# Shaping a nanobody against a cyanobacterial thioredoxin

On this thioredoxin from Cyanophyceae, a helix runs beside a strand and a loop, placing acidic, basic and hydrophobic side chains close together. A binder must cover the greasy surface while compensating the polar groups for the water they lose.

Target sequence: MALIVDEKTFVPEVLDASTPVLVNFWAPWCGLCRLVSPMLNRLNVESEEAIKLVSINADDNLRLANTYRLTSLPTIMVFRHGQVIYRLDEFKTHDELRNSIHELHTTLLSQYALSYGYSI

Starting nanobody (VHH): EVQLLESGGGLVQPGGSLRLSCAASGRTDSINAMGWFRQAPGKGREFVATIVVFSGRTYYGDSVKGRFTISRDNSKNTAYLQMNSLRAEDTAVYYCAAIGPGTLSIYTPERYDYWGQGTQVTVSS

Predicted complex (target, then binder):
């Protein structure tokens, strides 16, 4: 389950986190955004929580949306040591979203989940 | 900095085949994916195919699925696009492209950091 974050909690929960943080920017009016949570929850389980999941409502957090220059929703960003290391956006279809998150999932598991033990 | 050198274009009859090559040089260890887009006159760049370097998975545009195959020789940093059963609507300039670090938005031409010069493919009856 992703942690809900806003402008007050962004620095401690995202920028200052000790683990990589996957941020999902969404809004209630965004149809594709409804598909994201199940896809990201699988990553959290498979990484054994080595990657922190964060959810930010872009409509309620306009300063963050402006700071990161959001042009579309959903926008998925991965932070590590306070820096954006991946940004995925501009999804037009369910298939584009699924395939791009699948590749992000594979990449992040290889980088971070292997620290808990061996996987094939 | 990555440089992409394309080859293999040309004129072919409908139903024929061509193989495009794209050799990467420079900082090739930073490439996350390699693929092709195409542009017909008066149209935008259309996604054709991409291979993701780490996973080896391949993705295709709907108009080419089942006819085109992308592959990559990791030892040579070269991607190949085998184009079979070519049709007149495949006529376009084909651009090799690569994604550097920081994204896996494989369908969006604006997210590709490196581009080849383009090679013309013409399918003519």

Every structure and binding outcome here was predicted by computation, not measured. Numbering is sequential along each chain and follows no antibody scheme. Each mutant was built on, and compared with, the best design so far, called the template.

Initially, the nanobody's CDR2 loop faced the target helix, while CDR3 reached across helix, strand and loop.

## Y59W

Binder Tyr59, in CDR2, rested against target Asn99 and Glu103 and hydrogen-bonded to the latter. Applied to the template, Y59W was predicted to disfavor binding strongly. No reliable pose emerged. Tryptophan is bulkier and lacks the hydroxyl, so it probably could not reproduce tyrosine's fit against the glutamate.

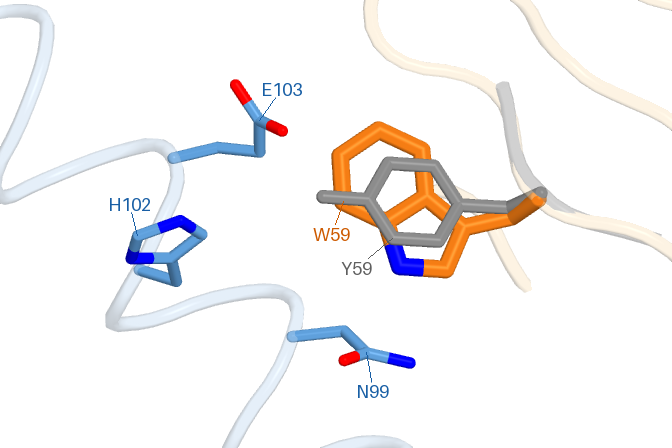
Y59W overlaid on the template's pose near target Asn99, His102 and Glu103, with the old side chain gray, the new one orange and target residues blue. Throughout, dashed lines are the polar contacts of just the one model drawn; the text goes by what most predictions agree on, which may be fewer bonds.

## R111H

In CDR3, binder Arg111 formed a salt bridge with target Asp89. Under R111H, the modelled interaction was heavily disfavored, and the nanobody's placement became uncertain. Histidine, shorter and mostly uncharged at neutral pH, was presumably a poor partner for the aspartate.

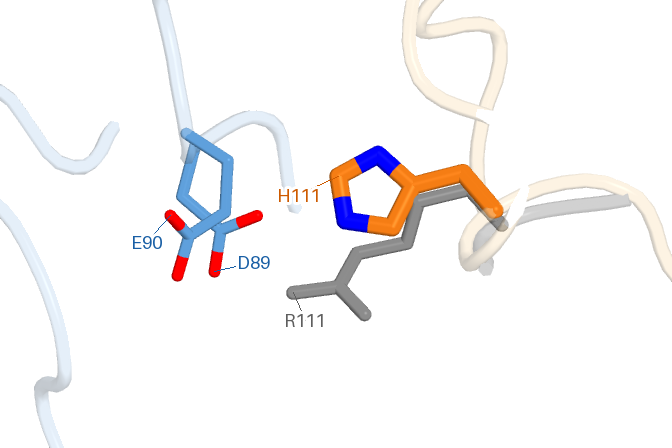
R111H overlaid on the template's pose beside target Asp89 and Glu90.

## T108S

Binder Thr108, in CDR3, only grazed target Glu90. When modelled, T108S came out ahead and became the template. Ser108 settled against that glutamate, perhaps because dropping a methyl group allowed a closer approach. The gain came even though binder Arg111 now lay near another positive residue, target Arg87.

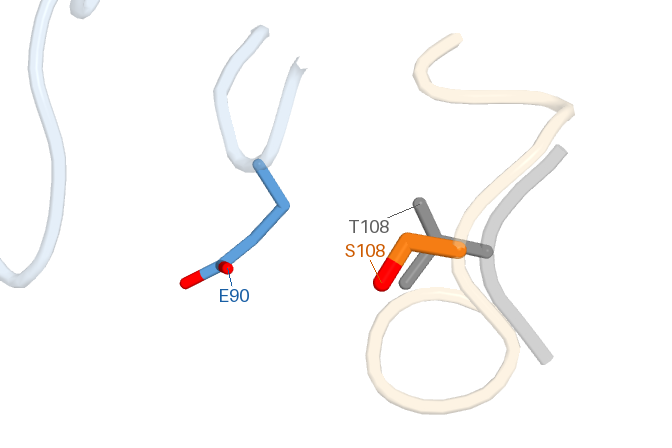
T108S beside target Glu90.

## R111N

Binder Arg111 now made salt bridges with target Asp89 and Glu90 and a hydrogen bond to target Thr71. What R111N did was sharply reduce predicted binding, leaving no dependable pose. Like the histidine result, this suggested that the acidic loop needed both reach and positive charge.

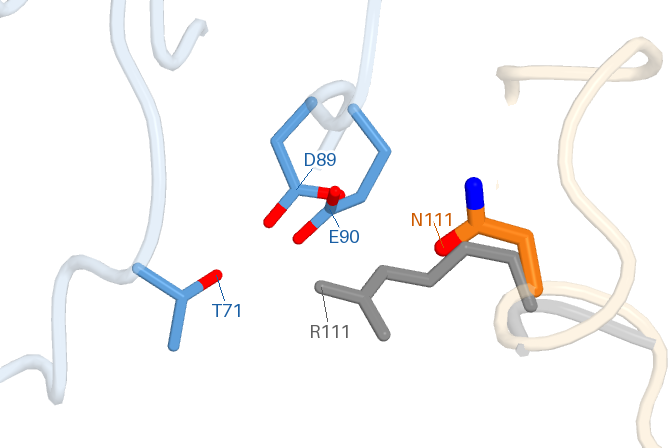
R111N overlaid on the template's pose near target Thr71, Asp89 and Glu90.

## T103W

Binder Thr103, in CDR3, hydrogen-bonded to the backbone of target Arg87. Introduced into the template, T103W disfavored predicted binding. Tryptophan lay against that arginine without the bond. Neighboring binder Leu104 gained contact with target Tyr86 and a backbone bond with target Arg87, but lost its links to target Ser100 and Glu103. The large ring may have drawn CDR3 away from the helix.

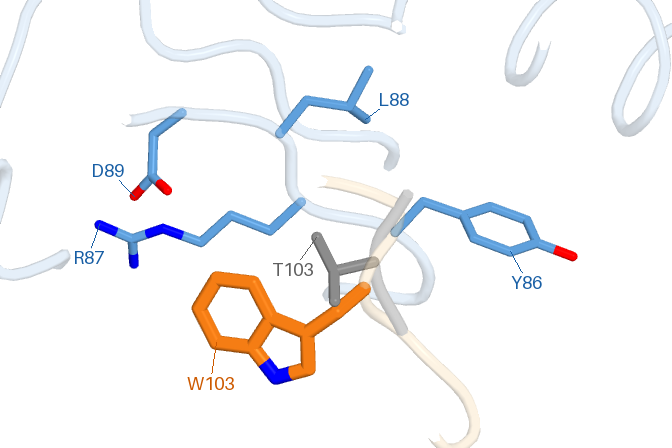
T103W alongside target Tyr86, Arg87, Leu88 and Asp89.

## Y107N

Binder Tyr107, in CDR3, covered target Glu96 and Asn99 and hydrogen-bonded to the latter. With Y107N, the computed interaction was strongly disfavored, and no trustworthy arrangement was found. Asparagine can form hydrogen bonds, but it probably lacked the length and broad surface to span this part of the helix.

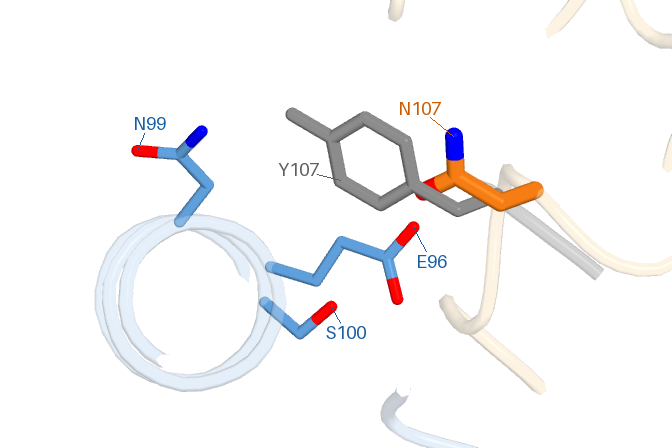
Y107N near target Glu96, Asn99 and Ser100.

## Y59E and S105G

Binder Tyr59 hydrogen-bonded to target Glu103, and binder Ser105, in CDR3, to the backbone of target Asp89. In the prediction, Y59E with S105G came out far behind the template, without a settled pose. The new glutamate may have repelled target Glu103, and glycine may have loosened the loop, but their effects could not be separated.

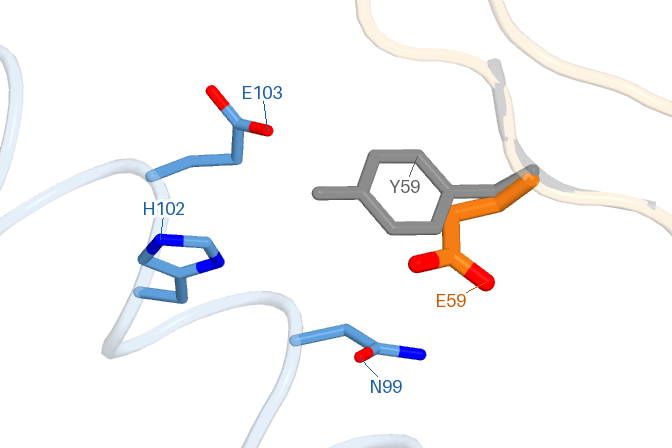
Y59E overlaid on the template's pose near target Asn99, His102 and Glu103.

## Y59S and L104W

Binder Tyr59 lay on the helix. Binder Leu104 nestled against target Leu88, Glu103 and the target's own Leu104, with a backbone hydrogen bond to target Ser100. What Y59S and L104W did together was greatly reduce predicted binding. No convincing pose remained. Serine may have left a gap, tryptophan may have been too large, or both.

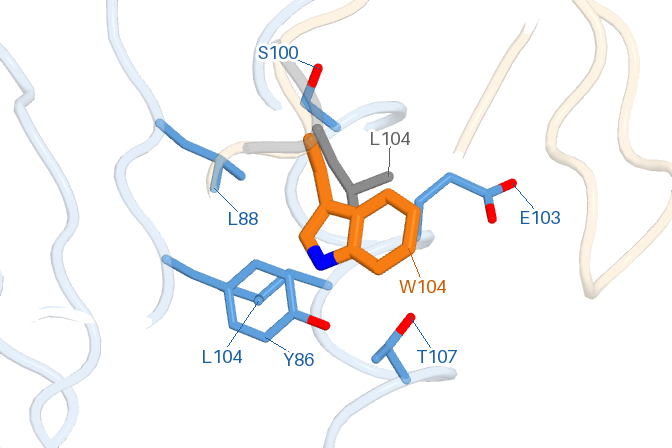
L104W overlaid on the template's pose among target Tyr86, Leu88, Glu103 and Leu104.

## L104R

Binder Leu104 sat between strand and helix, touching a target leucine on each. Applied to the template, L104R strongly disfavored computed binding. The complex could not be placed reliably, plausibly because burying a charge beside leucines is costly.

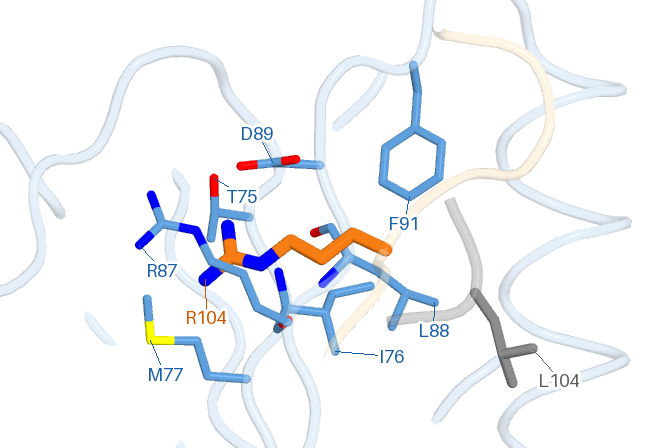
L104R overlaid on the template's pose near target Met77, Arg87, Leu88 and Phe91.

## L104K

The same binder leucine also touched acidic target Glu103. Under L104K, interaction was predicted to be heavily disfavored, with no well-defined pose. The nearby acid apparently could not repay the cost of stripping water from either lysine or arginine.

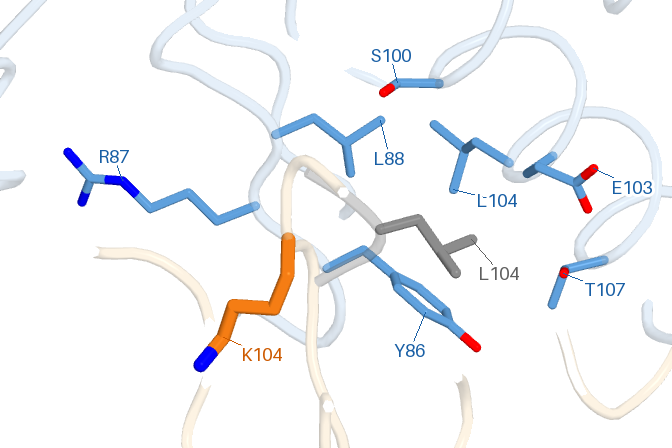
L104K overlaid on the template's pose among target Tyr86, Leu88, Glu103 and Leu104.

## I106L

Binder Ile106, in CDR3, made only glancing contact with target Ser100. Once modelled, I106L came out ahead and joined T108S in the template. The backbone of Leu106 hydrogen-bonded to that serine. Moving the side-chain branch farther from the main chain may have let the loop sit more comfortably.

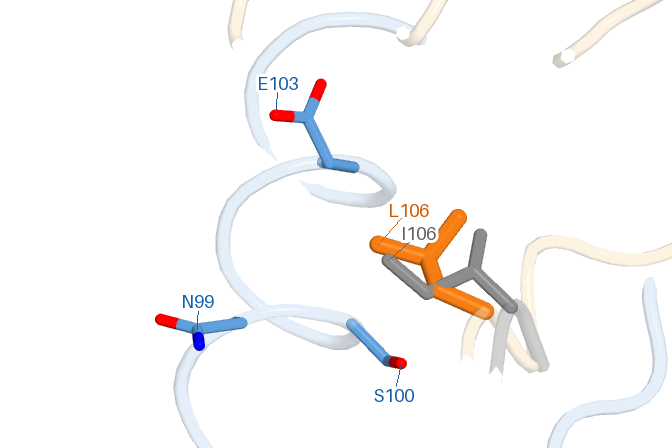
I106L beside target Asn99, Ser100 and Glu103.

## T103M and L104F

Binder Thr103 still bonded to the backbone of target Arg87, while binder Leu104 now touched target Tyr86, Leu88, Glu103 and Leu104. In effect, T103M with L104F left predicted binding about as it was, and the template was retained.

Met103 traded the hydrogen bond for packing against target Arg87. Phe104 kept leucine's contacts, reached target Thr107 and paired its backbone with that of target Arg87. Binder Ser105 and Arg111 also gained contacts. The richer interface did not explain the level result.

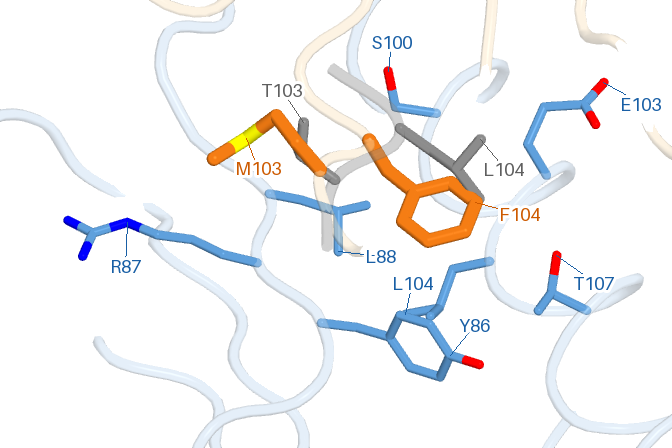
L104F and T103M among target Tyr86, Arg87, Leu88, Glu103, Leu104 and Thr107.

## L104F

Here only binder Leu104, wedged between strand and helix, was replaced. Applied alone, L104F was roughly neutral for predicted binding and was not kept. The ring preserved leucine's contacts and added target Thr107, while binder Arg111 leaned on target Glu90. The site seemed to accept either hydrophobic side chain.

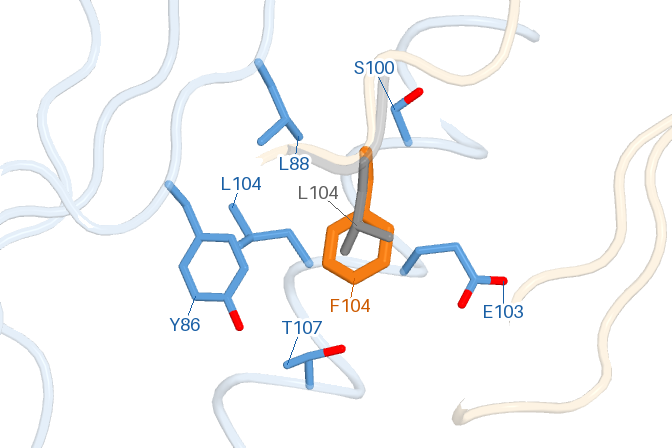
L104F among target Tyr86, Leu88, Glu103, Leu104 and Thr107.

## T103M

This substitution removed the hydroxyl of binder Thr103, the partner of target Arg87's backbone. Under T103M, the modelled interaction was essentially unaffected, so the template stood. Methionine lay along that arginine. Binder Leu104 gained a backbone bond with it but lost contact with target Glu103, while binder Ser105 and Arg111 gained hydrogen bonds to target Asp89 and Thr71, respectively. Gains and losses may have cancelled.

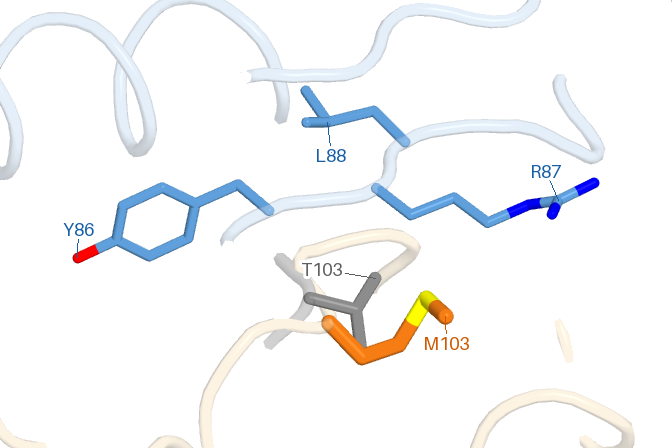
T103M beside target Tyr86, Arg87 and Leu88.

## I99L and T103M

Binder Ile99, in CDR3, had no consistent target contact, whereas binder Thr103 bonded to the strand at target Arg87. Modelled together, I99L and T103M came out ahead of the template, and both were carried forward.

Leu99 made no steady contact either, and Met103 rested on target Arg87. The added bonds from binder Leu104 and Ser105 reappeared, and binder Phe54 reached target Thr107. Since T103M alone had been neutral, I99L appeared to make the difference, at least alongside methionine, perhaps by adjusting how the loops sat.

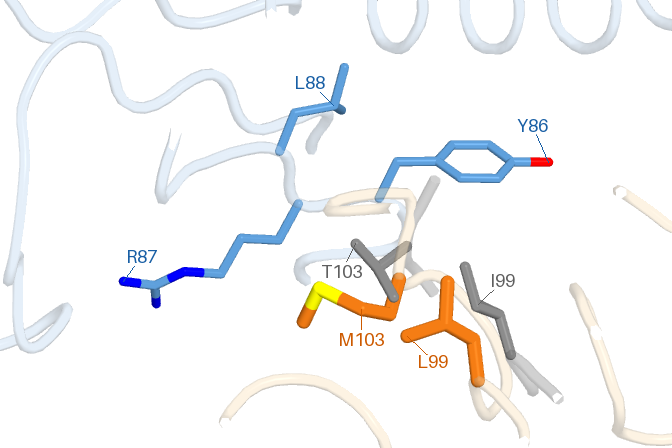
T103M and I99L with target Tyr86, Arg87 and Leu88.

## V52L

Binder Val52, in CDR2, pressed against target Glu103. What V52L did was reduce predicted binding. Leucine kept that contact, but binder Phe54 lost its hold on target Thr106 and Thr107. The longer side chain probably nudged the loop's tip off the helix.

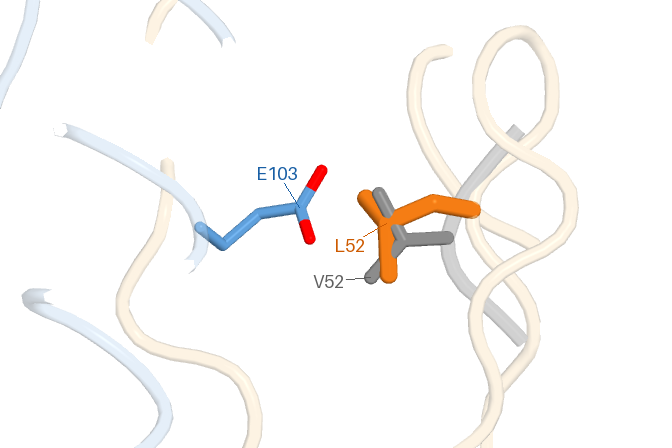
V52L beside target Glu103.

## S55A and R57Q

In CDR2, binder Ser55 hydrogen-bonded to target Glu103. Binder Arg57 formed a salt bridge with that glutamate and hydrogen-bonded to target His102 and Thr106. Applied to the template, S55A with R57Q strongly disfavored modelled binding and gave no reliable pose. Removing both a hydroxyl and a charge likely left the glutamate short of partners, though neither substitution could be blamed individually.

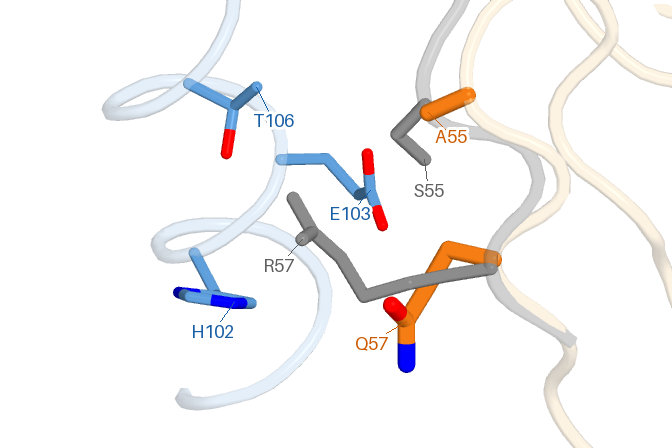
R57Q and S55A overlaid on the template's pose near target His102, Glu103 and Thr106.

## R57P and G102E

Binder Arg57 gripped the helix, while binder Gly102, in CDR3, bonded backbone to backbone with target Arg87. Under R57P with G102E, the predicted interaction was greatly disfavored, and the pose was unresolved. Proline cannot supply arginine's bonds, and glutamate may have disturbed a backbone shape suited to glycine. Either could have been responsible.

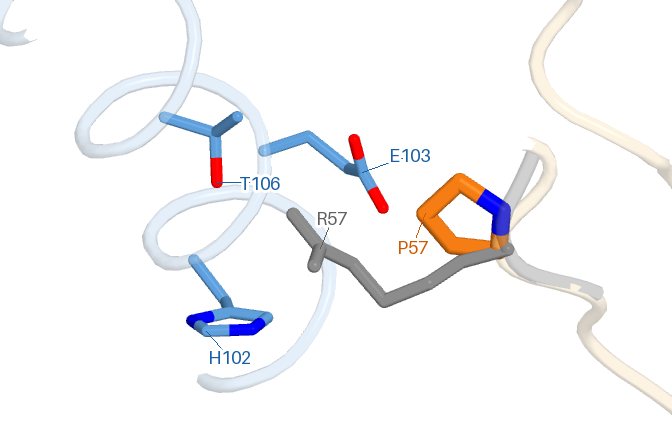
R57P overlaid on the template's pose near target His102, Glu103 and Thr106.

## The design with I99L, T103M, I106L and T108S

The best design carried these four CDR3 substitutions. It was predicted to bind far better than the starting nanobody, with a confidently modelled interface.

Final sequence: EVQLLESGGGLVQPGGSLRLSCAASGRTDSINAMGWFRQAPGKGREFVATIVVFSGRTYYGDSVKGRFTISRDNSKNTAYLQMNSLRAEDTAVYYCAALGPGMLSLYSPERYDYWGQGTQVTVSS

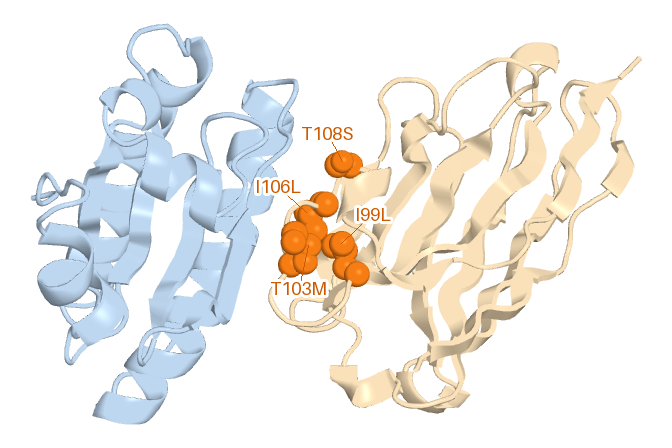
The whole final complex, with the target pale blue, the binder pale orange and side chains that differ from the start as orange spheres.

## What this target wanted from a binder

Along the helix, the predictions favored surrounding target Glu103 with hydrogen-bond donors and positive charge, supplied by binder Ser55, Arg57 and Tyr59. They also favored a compact valine at binder position 52, with aromatic Phe54 and Tyr107 covering the helix on either side.

Between helix and strand, they favored hydrophobic leucine or phenylalanine at binder position 104, with the backbones of binder residues 102 and 104 pairing with target Arg87. Binder position 103 accepted threonine or methionine. At the acidic loop, they favored the long, positive binder Arg111, accompanied by small hydroxyl side chains at 105 and 108. Leucine was preferred to isoleucine at binder positions 106 and, alongside Met103, 99.

The predictions argued against positive charge at binder position 104, tryptophan at 59 or 103, extra bulk at 52, and shortening Tyr107 or Arg111. They favored preserving the main contacts and making conservative substitutions around them.